Client: The target is a bacterial helix-turn-helix domain protein: MAENWENRKTSPYMRPAEAAEYVRLSVSTLAQMRVEQRGPKYFKAGGRVLYRLSDLEEWVESRIYVGTGSSLPKGASN

The starting antibody Fv is: VH: QVQLKESGPGLVAPSQSLSITCTVSGLSMDEYLFNWVRQPPGKGLEWLGMILTDGHIDYNSTLKSRLSISKDNSKSQIFLKMNSLQTIDDARYYCVRYDIDGSPFDYWGQGTLVTVSA VL: QAVVTQESALTTSPGETVTLTCRSSTGAVTTGHYPNWVQEKPDHLFTGLIGATSNRVPGVPARFSGSLIGDKAALTITGAQTEDEAIYFCALWYYRDVVFGGGTKLTVL

Predicted complex (target, then binder):
């Protein structure tokens, strides 16, 4: 199931499908994160959503090291 | 017809700042990324940085403290500012288009010559 | 910082096949370095040839091809022409930095 992403890249900028595969999320989950202004940094070129590989790596690392402390704040309910 | 045209001061005194403008025509500023590259006289190329469509910049890590890249989409212009110039900064400075589909140096302007002289 | 190394000069003849190479100080060149090739002709005329290892820029003659050969990126000119006399630069991507090689002066005699 693990894929060698380096053998599949032709650009340092990933489209949502490639980015989702890299971070092991669905394309729809990444799209929801963009709507909610969370998740990996992204940018647009000609209407296309793109992710830099380095930004995906930074986001994955922050998720791994953050642990359970990243839950929603209790006082911010609703 | 795509055109990239650099405009700069020509001559800059030592320790002063350089400002160069790249004026872009024949393409949409939100579709492409842009680079600055320089070539000292008789020498090779040095990449200075790249600006993304949203204004984020990747700088040459060895020069980052002296560089500022920006753009104004409404004017179709990309800007380079470099501080604390010395004679080692003598070069022809180029604005270069980046095609996201893997051709980051496909179209070059004519470049503008900058000489640092007392 | 990484150093990108190219032959300083190569000589070929019209109709011959010539290969220019691009080596990285950090190890083998891979597709993850996104090797690019750029041509410089007199009066500072720069033209992109190849991106992402092997992707020919539209309008570039088919005699130009890019590849990885051993541990290096390579630009091959199959059937060199006299107008191919130029300086050729490769560029490699390292994280968010781009590093150009020193350039290869190709002479076609």
């Amino acid at each position: 199931m693990a894929e060698n992403w380096e053998n599949r890249k032709t650009s340092p900028y990933m489209r949502p499908a490639e980015a989702a595969e890299y971070v092991r999320l669905s394309v729809s989950t990444l799209a929801q994160m963009r709507v909610e202004q969370r998740g990996p940094k992204y940018f647009k070129a000609g209407g296309r959503v793109l992710y830099r590989l380095s930004d995906l790596e930074e986001w994955v690392e922050s998720r791994i090291y953050v642990g359970t402390g990243s839950s929603l704040p209790k006082g911010a309910s609703n | 017809q795509v055109q990239l045209k650099e405009s700069g001061p020509g001559l800059v005194a030592p320790s002063q700042s350089l400002s160069i403008t790249c004026t872009v025509s024949g393409l949409s500023m939100d579709e492409y990324l842009f680079n600055w590259v320089r070539q000292p006289p008789g020498k090779g190329l040095e990449w200075l940085g790249m600006i993304l469509t949203d204004g984020h910049i990747d700088y040459n890590s060895t020069l980052k403290s002296r560089l500022s890249i920006s753009k104004d989409n409404s004017k179709s212009q990309i800007f380079l500012k470099m501080n604390s110039l010395q004679t080692i900064d003598d070069a022809r400075y180029y604005c270069v288009r980046y095609d996201i589909d893997g051709s980051p140096f496909d179209y070059w302007g004519q470049g503008t010559l900058v000489t640092v002289s007392a | 910082q990484a150093v990108v190394t190219q032959e300083s000069a190569l000589t070929t003849s019209p109709g011959e096949t010539v290969t220019l190479t691009c080596r990285s100080s950090t190890g083998a060149v891979t597709t993850g370095h996104y090797p690019n090739w750029v041509q410089e002709k007199p009066d500072h005329l720069f033209t992109g040839l190849i991106g992402a290892t092997s992707n020919r820029v539209p309008g570039v003659p088919a005699r130009f091809s890019g590849s990885l050969i051993g541990d290096k990126a390579a630009l091959t000119i199959t059937g060199a022409q006299t107008e191919d006399e130029a300086i050729y630069f490769c560029a490699l991507w390292y994280y968010r930095d781009v590093v150009f090689g020193g350039g290869t002066k190709l002479t076609v005699l």

Consultant: All structures and binding changes here are computational predictions, not measurements.

Client: Numbering each chain sequentially, what does heavy-chain (HC) p.Asp58Asn do?

Consultant: It is predicted to impair binding. HC Asp58, in CDR-H2, only grazes target Tyr13, and the mutant has no reliable pose. The charge may matter, though that faint contact doesn't show why.

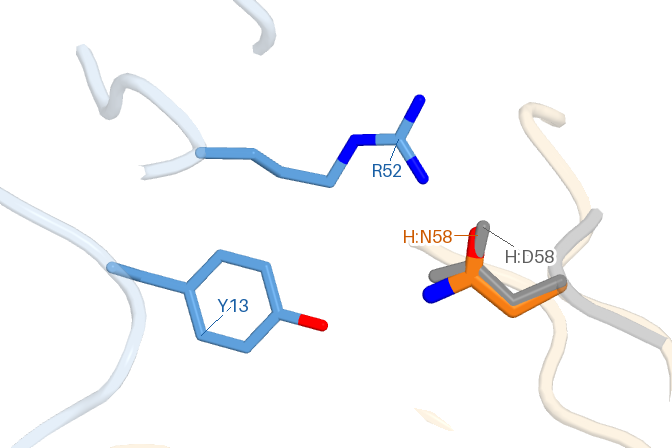
HC p.Asp58Asn is overlaid on the earlier pose, with the old side chain gray, the new orange, and target Tyr13 and Arg52 blue. Each close-up shows one of several predicted models, with close polar atoms joined by dashes; the text counts only contacts that most of the models share.

Client: And HC p.Asp58Lys with light-chain (LC) p.Arg96Asn?

Consultant: The pair is predicted to impair binding severely. LC Arg96, in CDR-L3, just brushes target Ser54 and Asp55. One charge is reversed and another removed, but no dependable complex emerges, and neither mutation can be singled out.

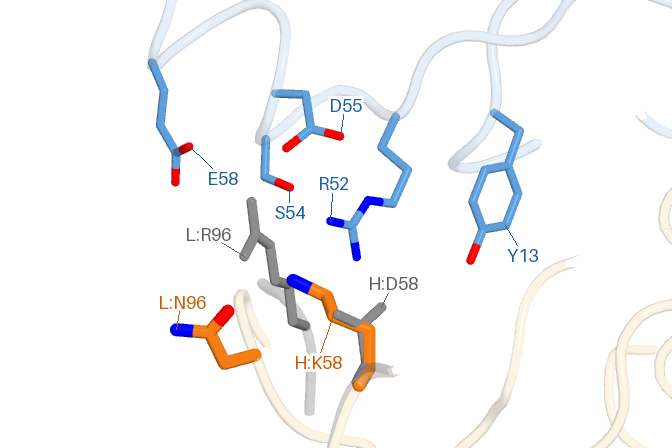
HC p.Asp58Lys and LC p.Arg96Asn are overlaid on the earlier pose near target Tyr13, Arg52, Ser54 and Asp55.

Client: What about HC p.Tyr98Arg, in CDR-H3?

Consultant: Impaired binding is predicted. HC Tyr98 rests against target Tyr13, while the arginine design cannot be placed confidently. A flexible, charged chain may substitute poorly for a ring.

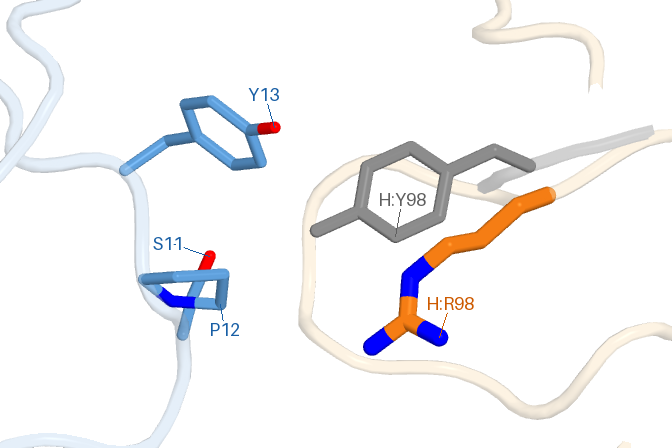
HC p.Tyr98Arg is overlaid on the earlier pose beside target Ser11, Pro12 and Tyr13.

Client: HC p.Thr53Asn?

Consultant: This is predicted to impair binding. HC Thr53, in CDR-H2, hydrogen-bonds to the backbone of target Lys44 and touches Ala45. The mutant's pose is uncertain; asparagine may lack the shape to do both jobs along this strand.

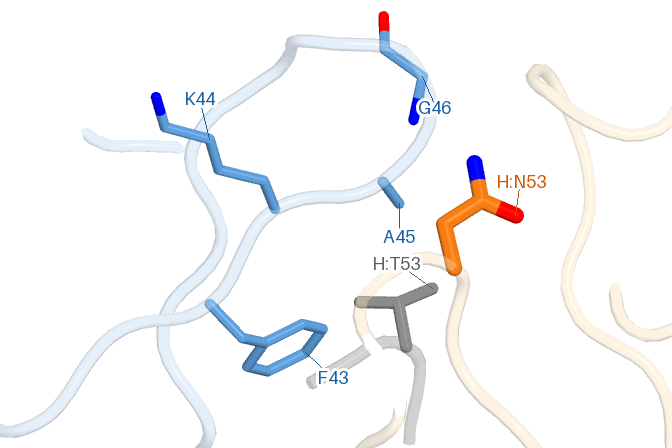
HC p.Thr53Asn is shown with target Phe43, Lys44, Ala45 and Gly46.

Client: How does LC p.Tyr34Glu fare?

Consultant: Binding is predicted to stay about the same. LC Tyr34, in CDR-L1, lies along target Lys9 through Pro12 and hydrogen-bonds to the Ser11 backbone. Glutamate still touches Ser11 and forms a salt bridge with Lys9, but approaches the like-charged target Glu18. The pose shifts, adding CDR-H3 contacts and dropping others, so gains and losses may cancel. The starting design remains the incumbent.

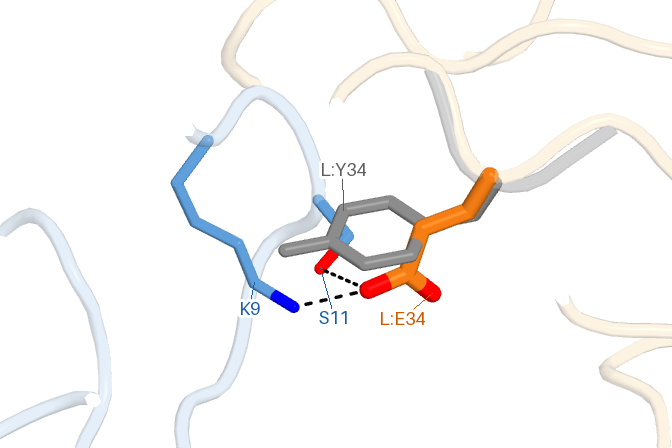
LC p.Tyr34Glu is shown near target Lys9 and Ser11, with the old binder overlaid on the new pose.

Client: What happens with HC p.Asp101Ile?

Consultant: The mutation is predicted to impair binding. HC Asp101, in CDR-H3, forms a salt bridge with target Arg48. Isoleucine offers that arginine no polar partner, which may explain why no convincing pose appears.

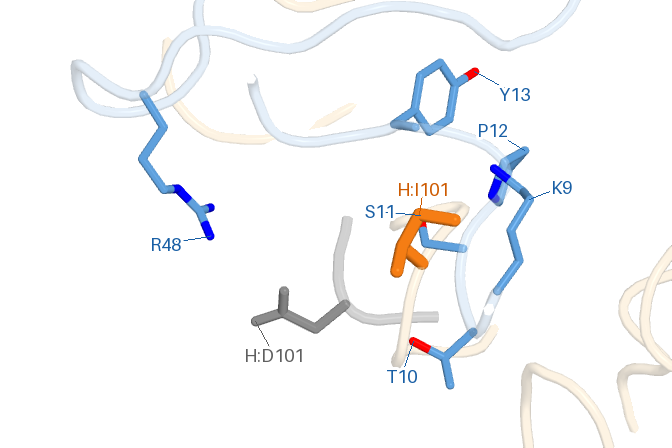
HC p.Asp101Ile is overlaid on the earlier pose with target Lys9 through Tyr13 and Arg48.

Client: And LC p.Gly32Met?

Consultant: The prediction is impaired binding. LC Gly32 has no persistent target contact, and the mutant's placement is unresolved, so contacts don't explain this. CDR-L1 may need glycine's flexibility or small size.

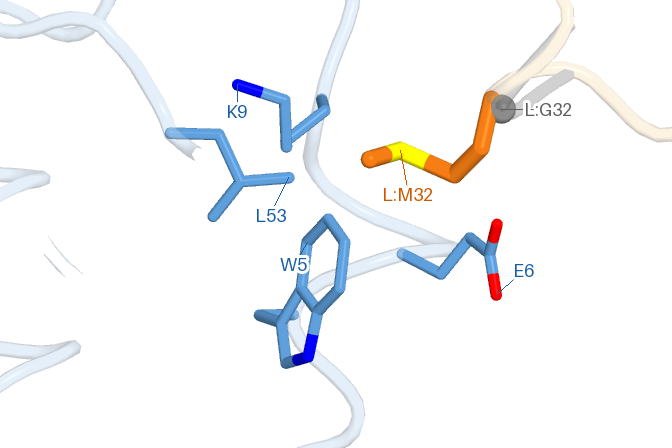
LC p.Gly32Met is overlaid on the earlier pose near target Trp5, Glu6, Lys9 and Leu53.

Client: What about LC p.Tyr95Asn?

Consultant: It is predicted to improve binding and becomes the incumbent. LC Tyr95, in CDR-L3, leans on target Ser54, whereas asparagine makes no lasting contact. HC Ile100 now reaches target Tyr13, so removing the bulky ring may let the binder settle better.

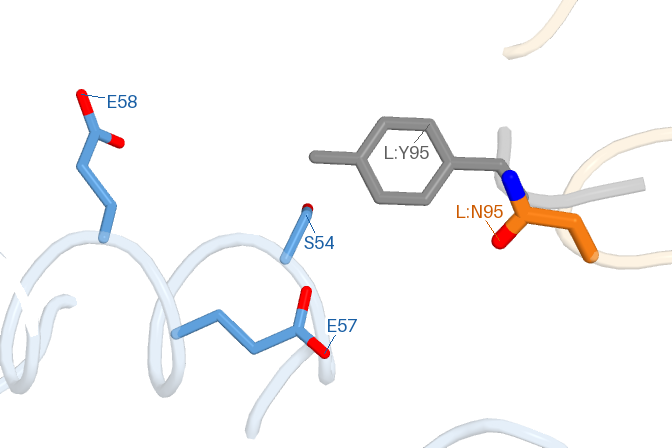
LC p.Tyr95Asn is shown with target Ser54, Glu57 and Glu58.

Client: HC p.Asp58Phe together with LC p.Thr31Gln?

Consultant: Together they are predicted to impair binding sharply. In the incumbent, HC Asp58 skims target Tyr13, and LC Thr31 hydrogen-bonds to the backbone of target Asn7. Both replacements are bulkier, but with no trustworthy pose, either could be responsible.

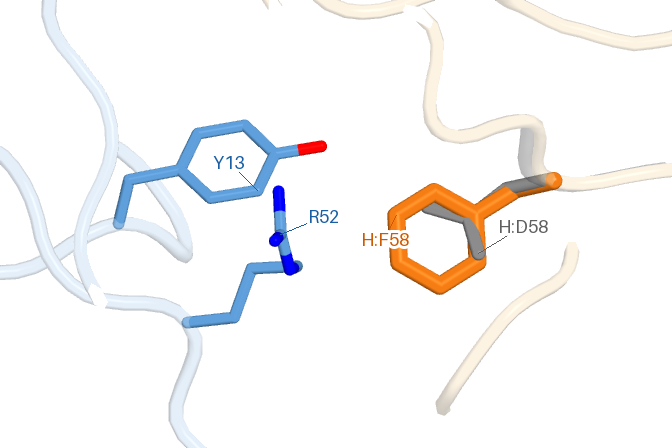
HC p.Asp58Phe is overlaid on the earlier pose near target Tyr13 and Arg52.

Client: And HC p.Asp30Glu with LC p.Tyr34Asp?

Consultant: This design is predicted to impair binding greatly. HC Asp30, in CDR-H1, shares a backbone hydrogen bond with target Gly46, while LC Tyr34 covers target Lys9 through Pro12 and hydrogen-bonds to Lys9 and Ser11. The mutant has no settled pose. Aspartate may be too short where glutamate was tolerated, but the HC mutation could also be the cause.

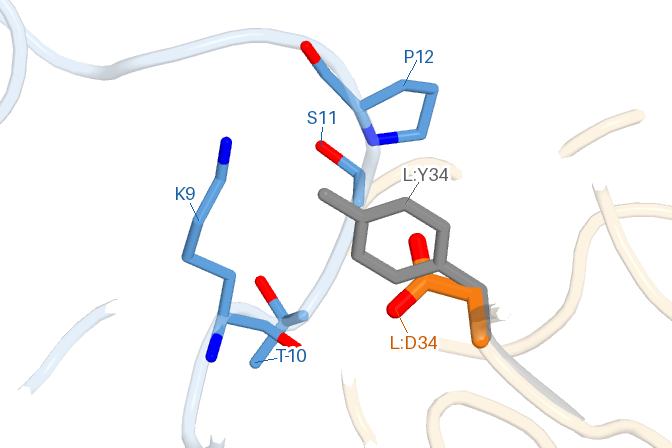
LC p.Tyr34Asp is overlaid on the earlier pose beside target Lys9 through Pro12.

Client: How about HC p.Leu52Tyr with HC p.Asp101Asn?

Consultant: The combination is predicted to improve binding, and both mutations carry forward. HC Leu52, in CDR-H2, touches target Tyr13, Phe43 and Arg52; tyrosine keeps the last two and hydrogen-bonds to the Pro12 backbone. HC Asn101 trades salt bridges with target Arg15 and Arg48 for a hydrogen bond to Arg48, suggesting a neutral polar partner can suffice. The pose shifts too: LC Tyr34 loses contacts, while the LC Gly32 backbone bonds to target Thr10. Neither mutation earns the credit alone.

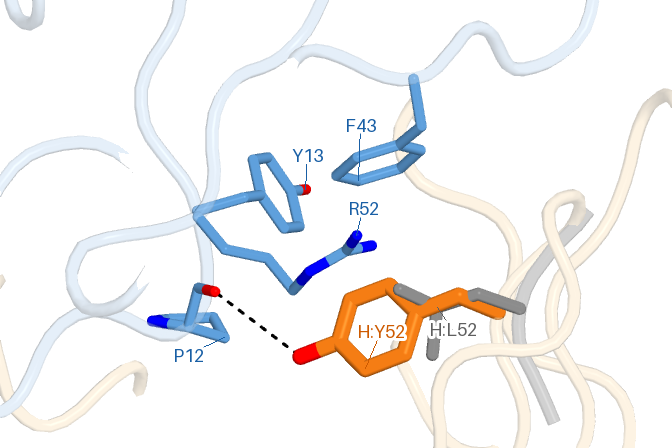
HC p.Leu52Tyr is shown with target Pro12, Tyr13, Phe43 and Arg52.

Client: What does HC p.Asp54Ser do?

Consultant: It is predicted to impair binding badly. HC Asp54, in CDR-H2, forms salt bridges with target Lys41 and Arg52 and sits against Phe43. The serine design finds no credible pose, probably because this basic patch needs a negative charge.

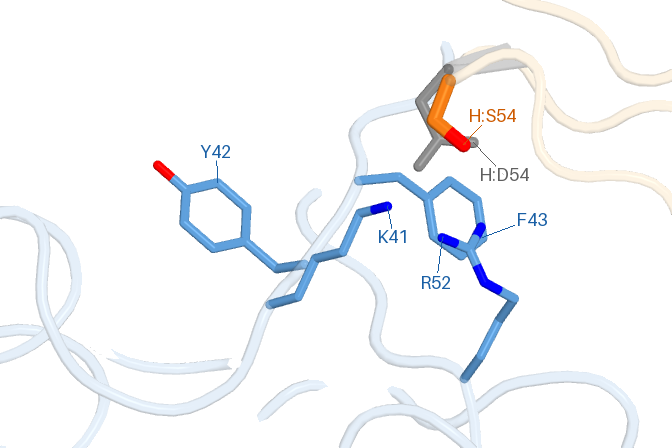
HC p.Asp54Ser is overlaid on the earlier pose with target Lys41, Tyr42, Phe43 and Arg52.

Client: And HC p.Ile100Val?

Consultant: Improved binding is predicted, making this the incumbent. HC Ile100, in CDR-H3, contacts target Tyr13, Ala45, Arg48 and Leu50, with a backbone hydrogen bond to Tyr13. Valine keeps only the Tyr13 and Leu50 packing. LC Tyr34 gains contact with Tyr13, while HC Tyr52 loses its bond to target Pro12. The smaller side chain may fit more comfortably, though the contacts don't clearly explain the gain.

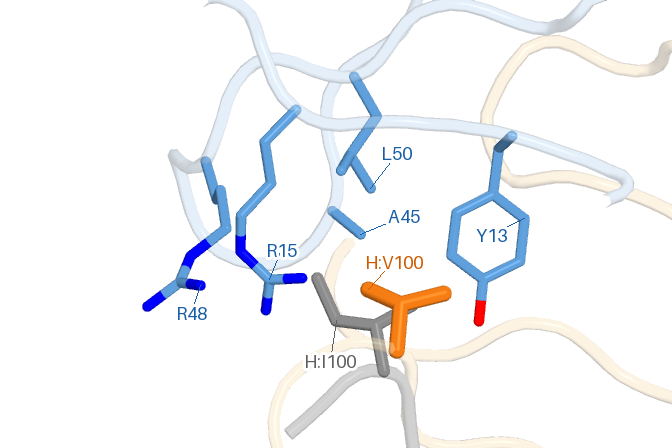
HC p.Ile100Val is shown with target Tyr13, Arg15, Ala45, Arg48 and Leu50.

Client: LC p.His33Leu?

Consultant: That is predicted to impair binding. LC His33 lies against target Thr10 and hydrogen-bonds to it through its own backbone; leucine keeps no stable contact. Neighboring CDR-L1 contacts with target Asn7 and Ser11 vanish, as does the bridge from HC Asp54 to target Lys41. Histidine may help position the loop.

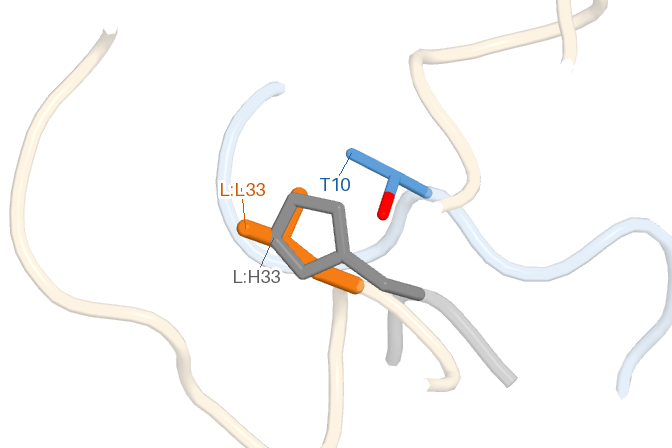
LC p.His33Leu is shown beside target Thr10.

Client: What about HC p.Thr53Phe?

Consultant: Binding is predicted to be heavily impaired, with no clear pose. Phenylalanine cannot supply threonine's hydrogen bond to the target Lys44 backbone and may crowd Ala45. With the asparagine result, this suggests a snug site suited to threonine.

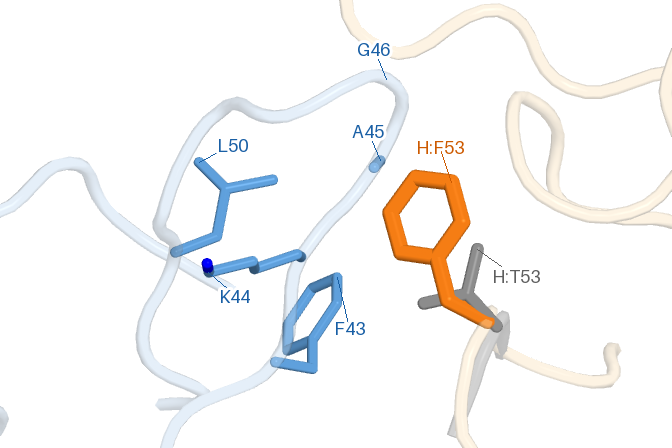
HC p.Thr53Phe is overlaid on the earlier pose with target Phe43 through Gly46 and Leu50.

Client: And HC p.Tyr98His?

Consultant: This mutation is predicted to improve binding and joins the incumbent. Both side chains touch and hydrogen-bond to target Tyr13, so the contacts don't explain the difference. Unlike arginine, histidine preserves a ring, and its smaller one may fit better.

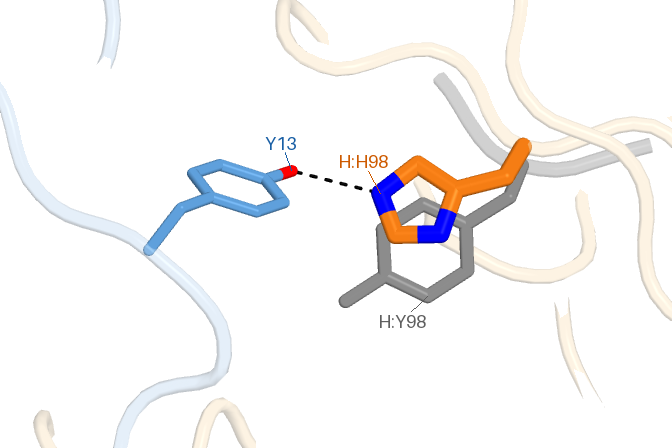
HC p.Tyr98His is shown beside target Tyr13.

Client: How do HC p.Glu31Gln and HC p.Tyr52Trp fare together?

Consultant: They are predicted to impair binding. HC Gln31 keeps glutamate's backbone bond with target Gly46 and adds hydrogen bonds to the Gly46 and Gly47 backbone. HC Trp52 touches target Pro12, Tyr13, Phe43 and Arg52 but lacks tyrosine's Pro12 hydrogen bond, which the incumbent has regained. CDR-L1 loses contacts with target Thr10 and Ser11, and HC Asp54 nears the like-charged target Asp55. These costs may outweigh the additions, though neither mutation is isolated.

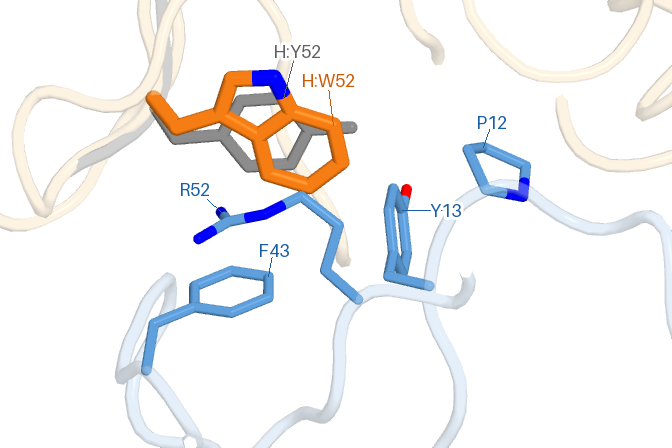
HC p.Tyr52Trp is shown with target Pro12, Tyr13, Phe43 and Arg52.

Client: Which design is best overall?

Consultant: The one carrying LC p.Tyr95Asn with HC p.Leu52Tyr, p.Tyr98His, p.Ile100Val and p.Asp101Asn. It has a confidently modelled interface and is predicted to improve binding greatly over the start.

Its sequence is: VH: QVQLKESGPGLVAPSQSLSITCTVSGLSMDEYLFNWVRQPPGKGLEWLGMIYTDGHIDYNSTLKSRLSISKDNSKSQIFLKMNSLQTIDDARYYCVRHDVNGSPFDYWGQGTLVTVSA VL: QAVVTQESALTTSPGETVTLTCRSSTGAVTTGHYPNWVQEKPDHLFTGLIGATSNRVPGVPARFSGSLIGDKAALTITGAQTEDEAIYFCALWYNRDVVFGGGTKLTVL

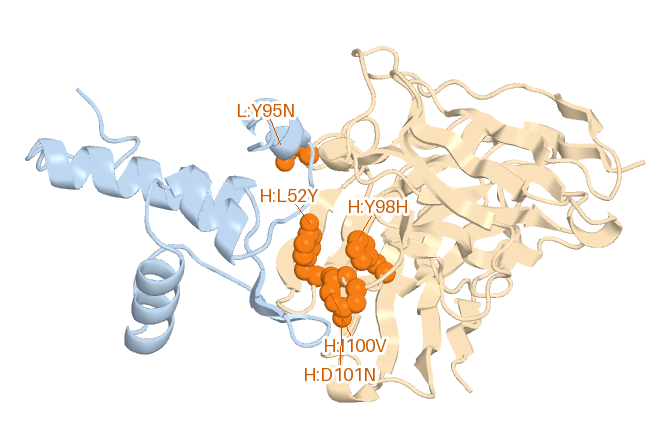
The final complex shows the target in pale blue, the binder in pale orange and the changed side chains as orange spheres.

Client: So what does this target want from a binder?

Consultant: Along the target's Lys41 to Arg52 stretch, the predictions favor an acid at HC 54 for Lys41 and Arg52, threonine at HC 53 for the Lys44 backbone, and a polar partner at HC 101 for Arg48. Around target Pro12 and Tyr13, they favor a small polar ring at HC 98, a compact hydrophobic residue at HC 100 that also reaches Leu50, and tyrosine at HC 52, though that arrived together with HC Asn101. LC Gly32 and His33 suit target Thr10 and Ser11, and asparagine is preferred to tyrosine at LC 95.

They argue against removing the charge at HC 54, adding bulk at HC 53 or LC 32, and placing arginine at HC 98, isoleucine at HC 101 or leucine at LC 33. They also favor keeping HC Asp58, despite its faint contact.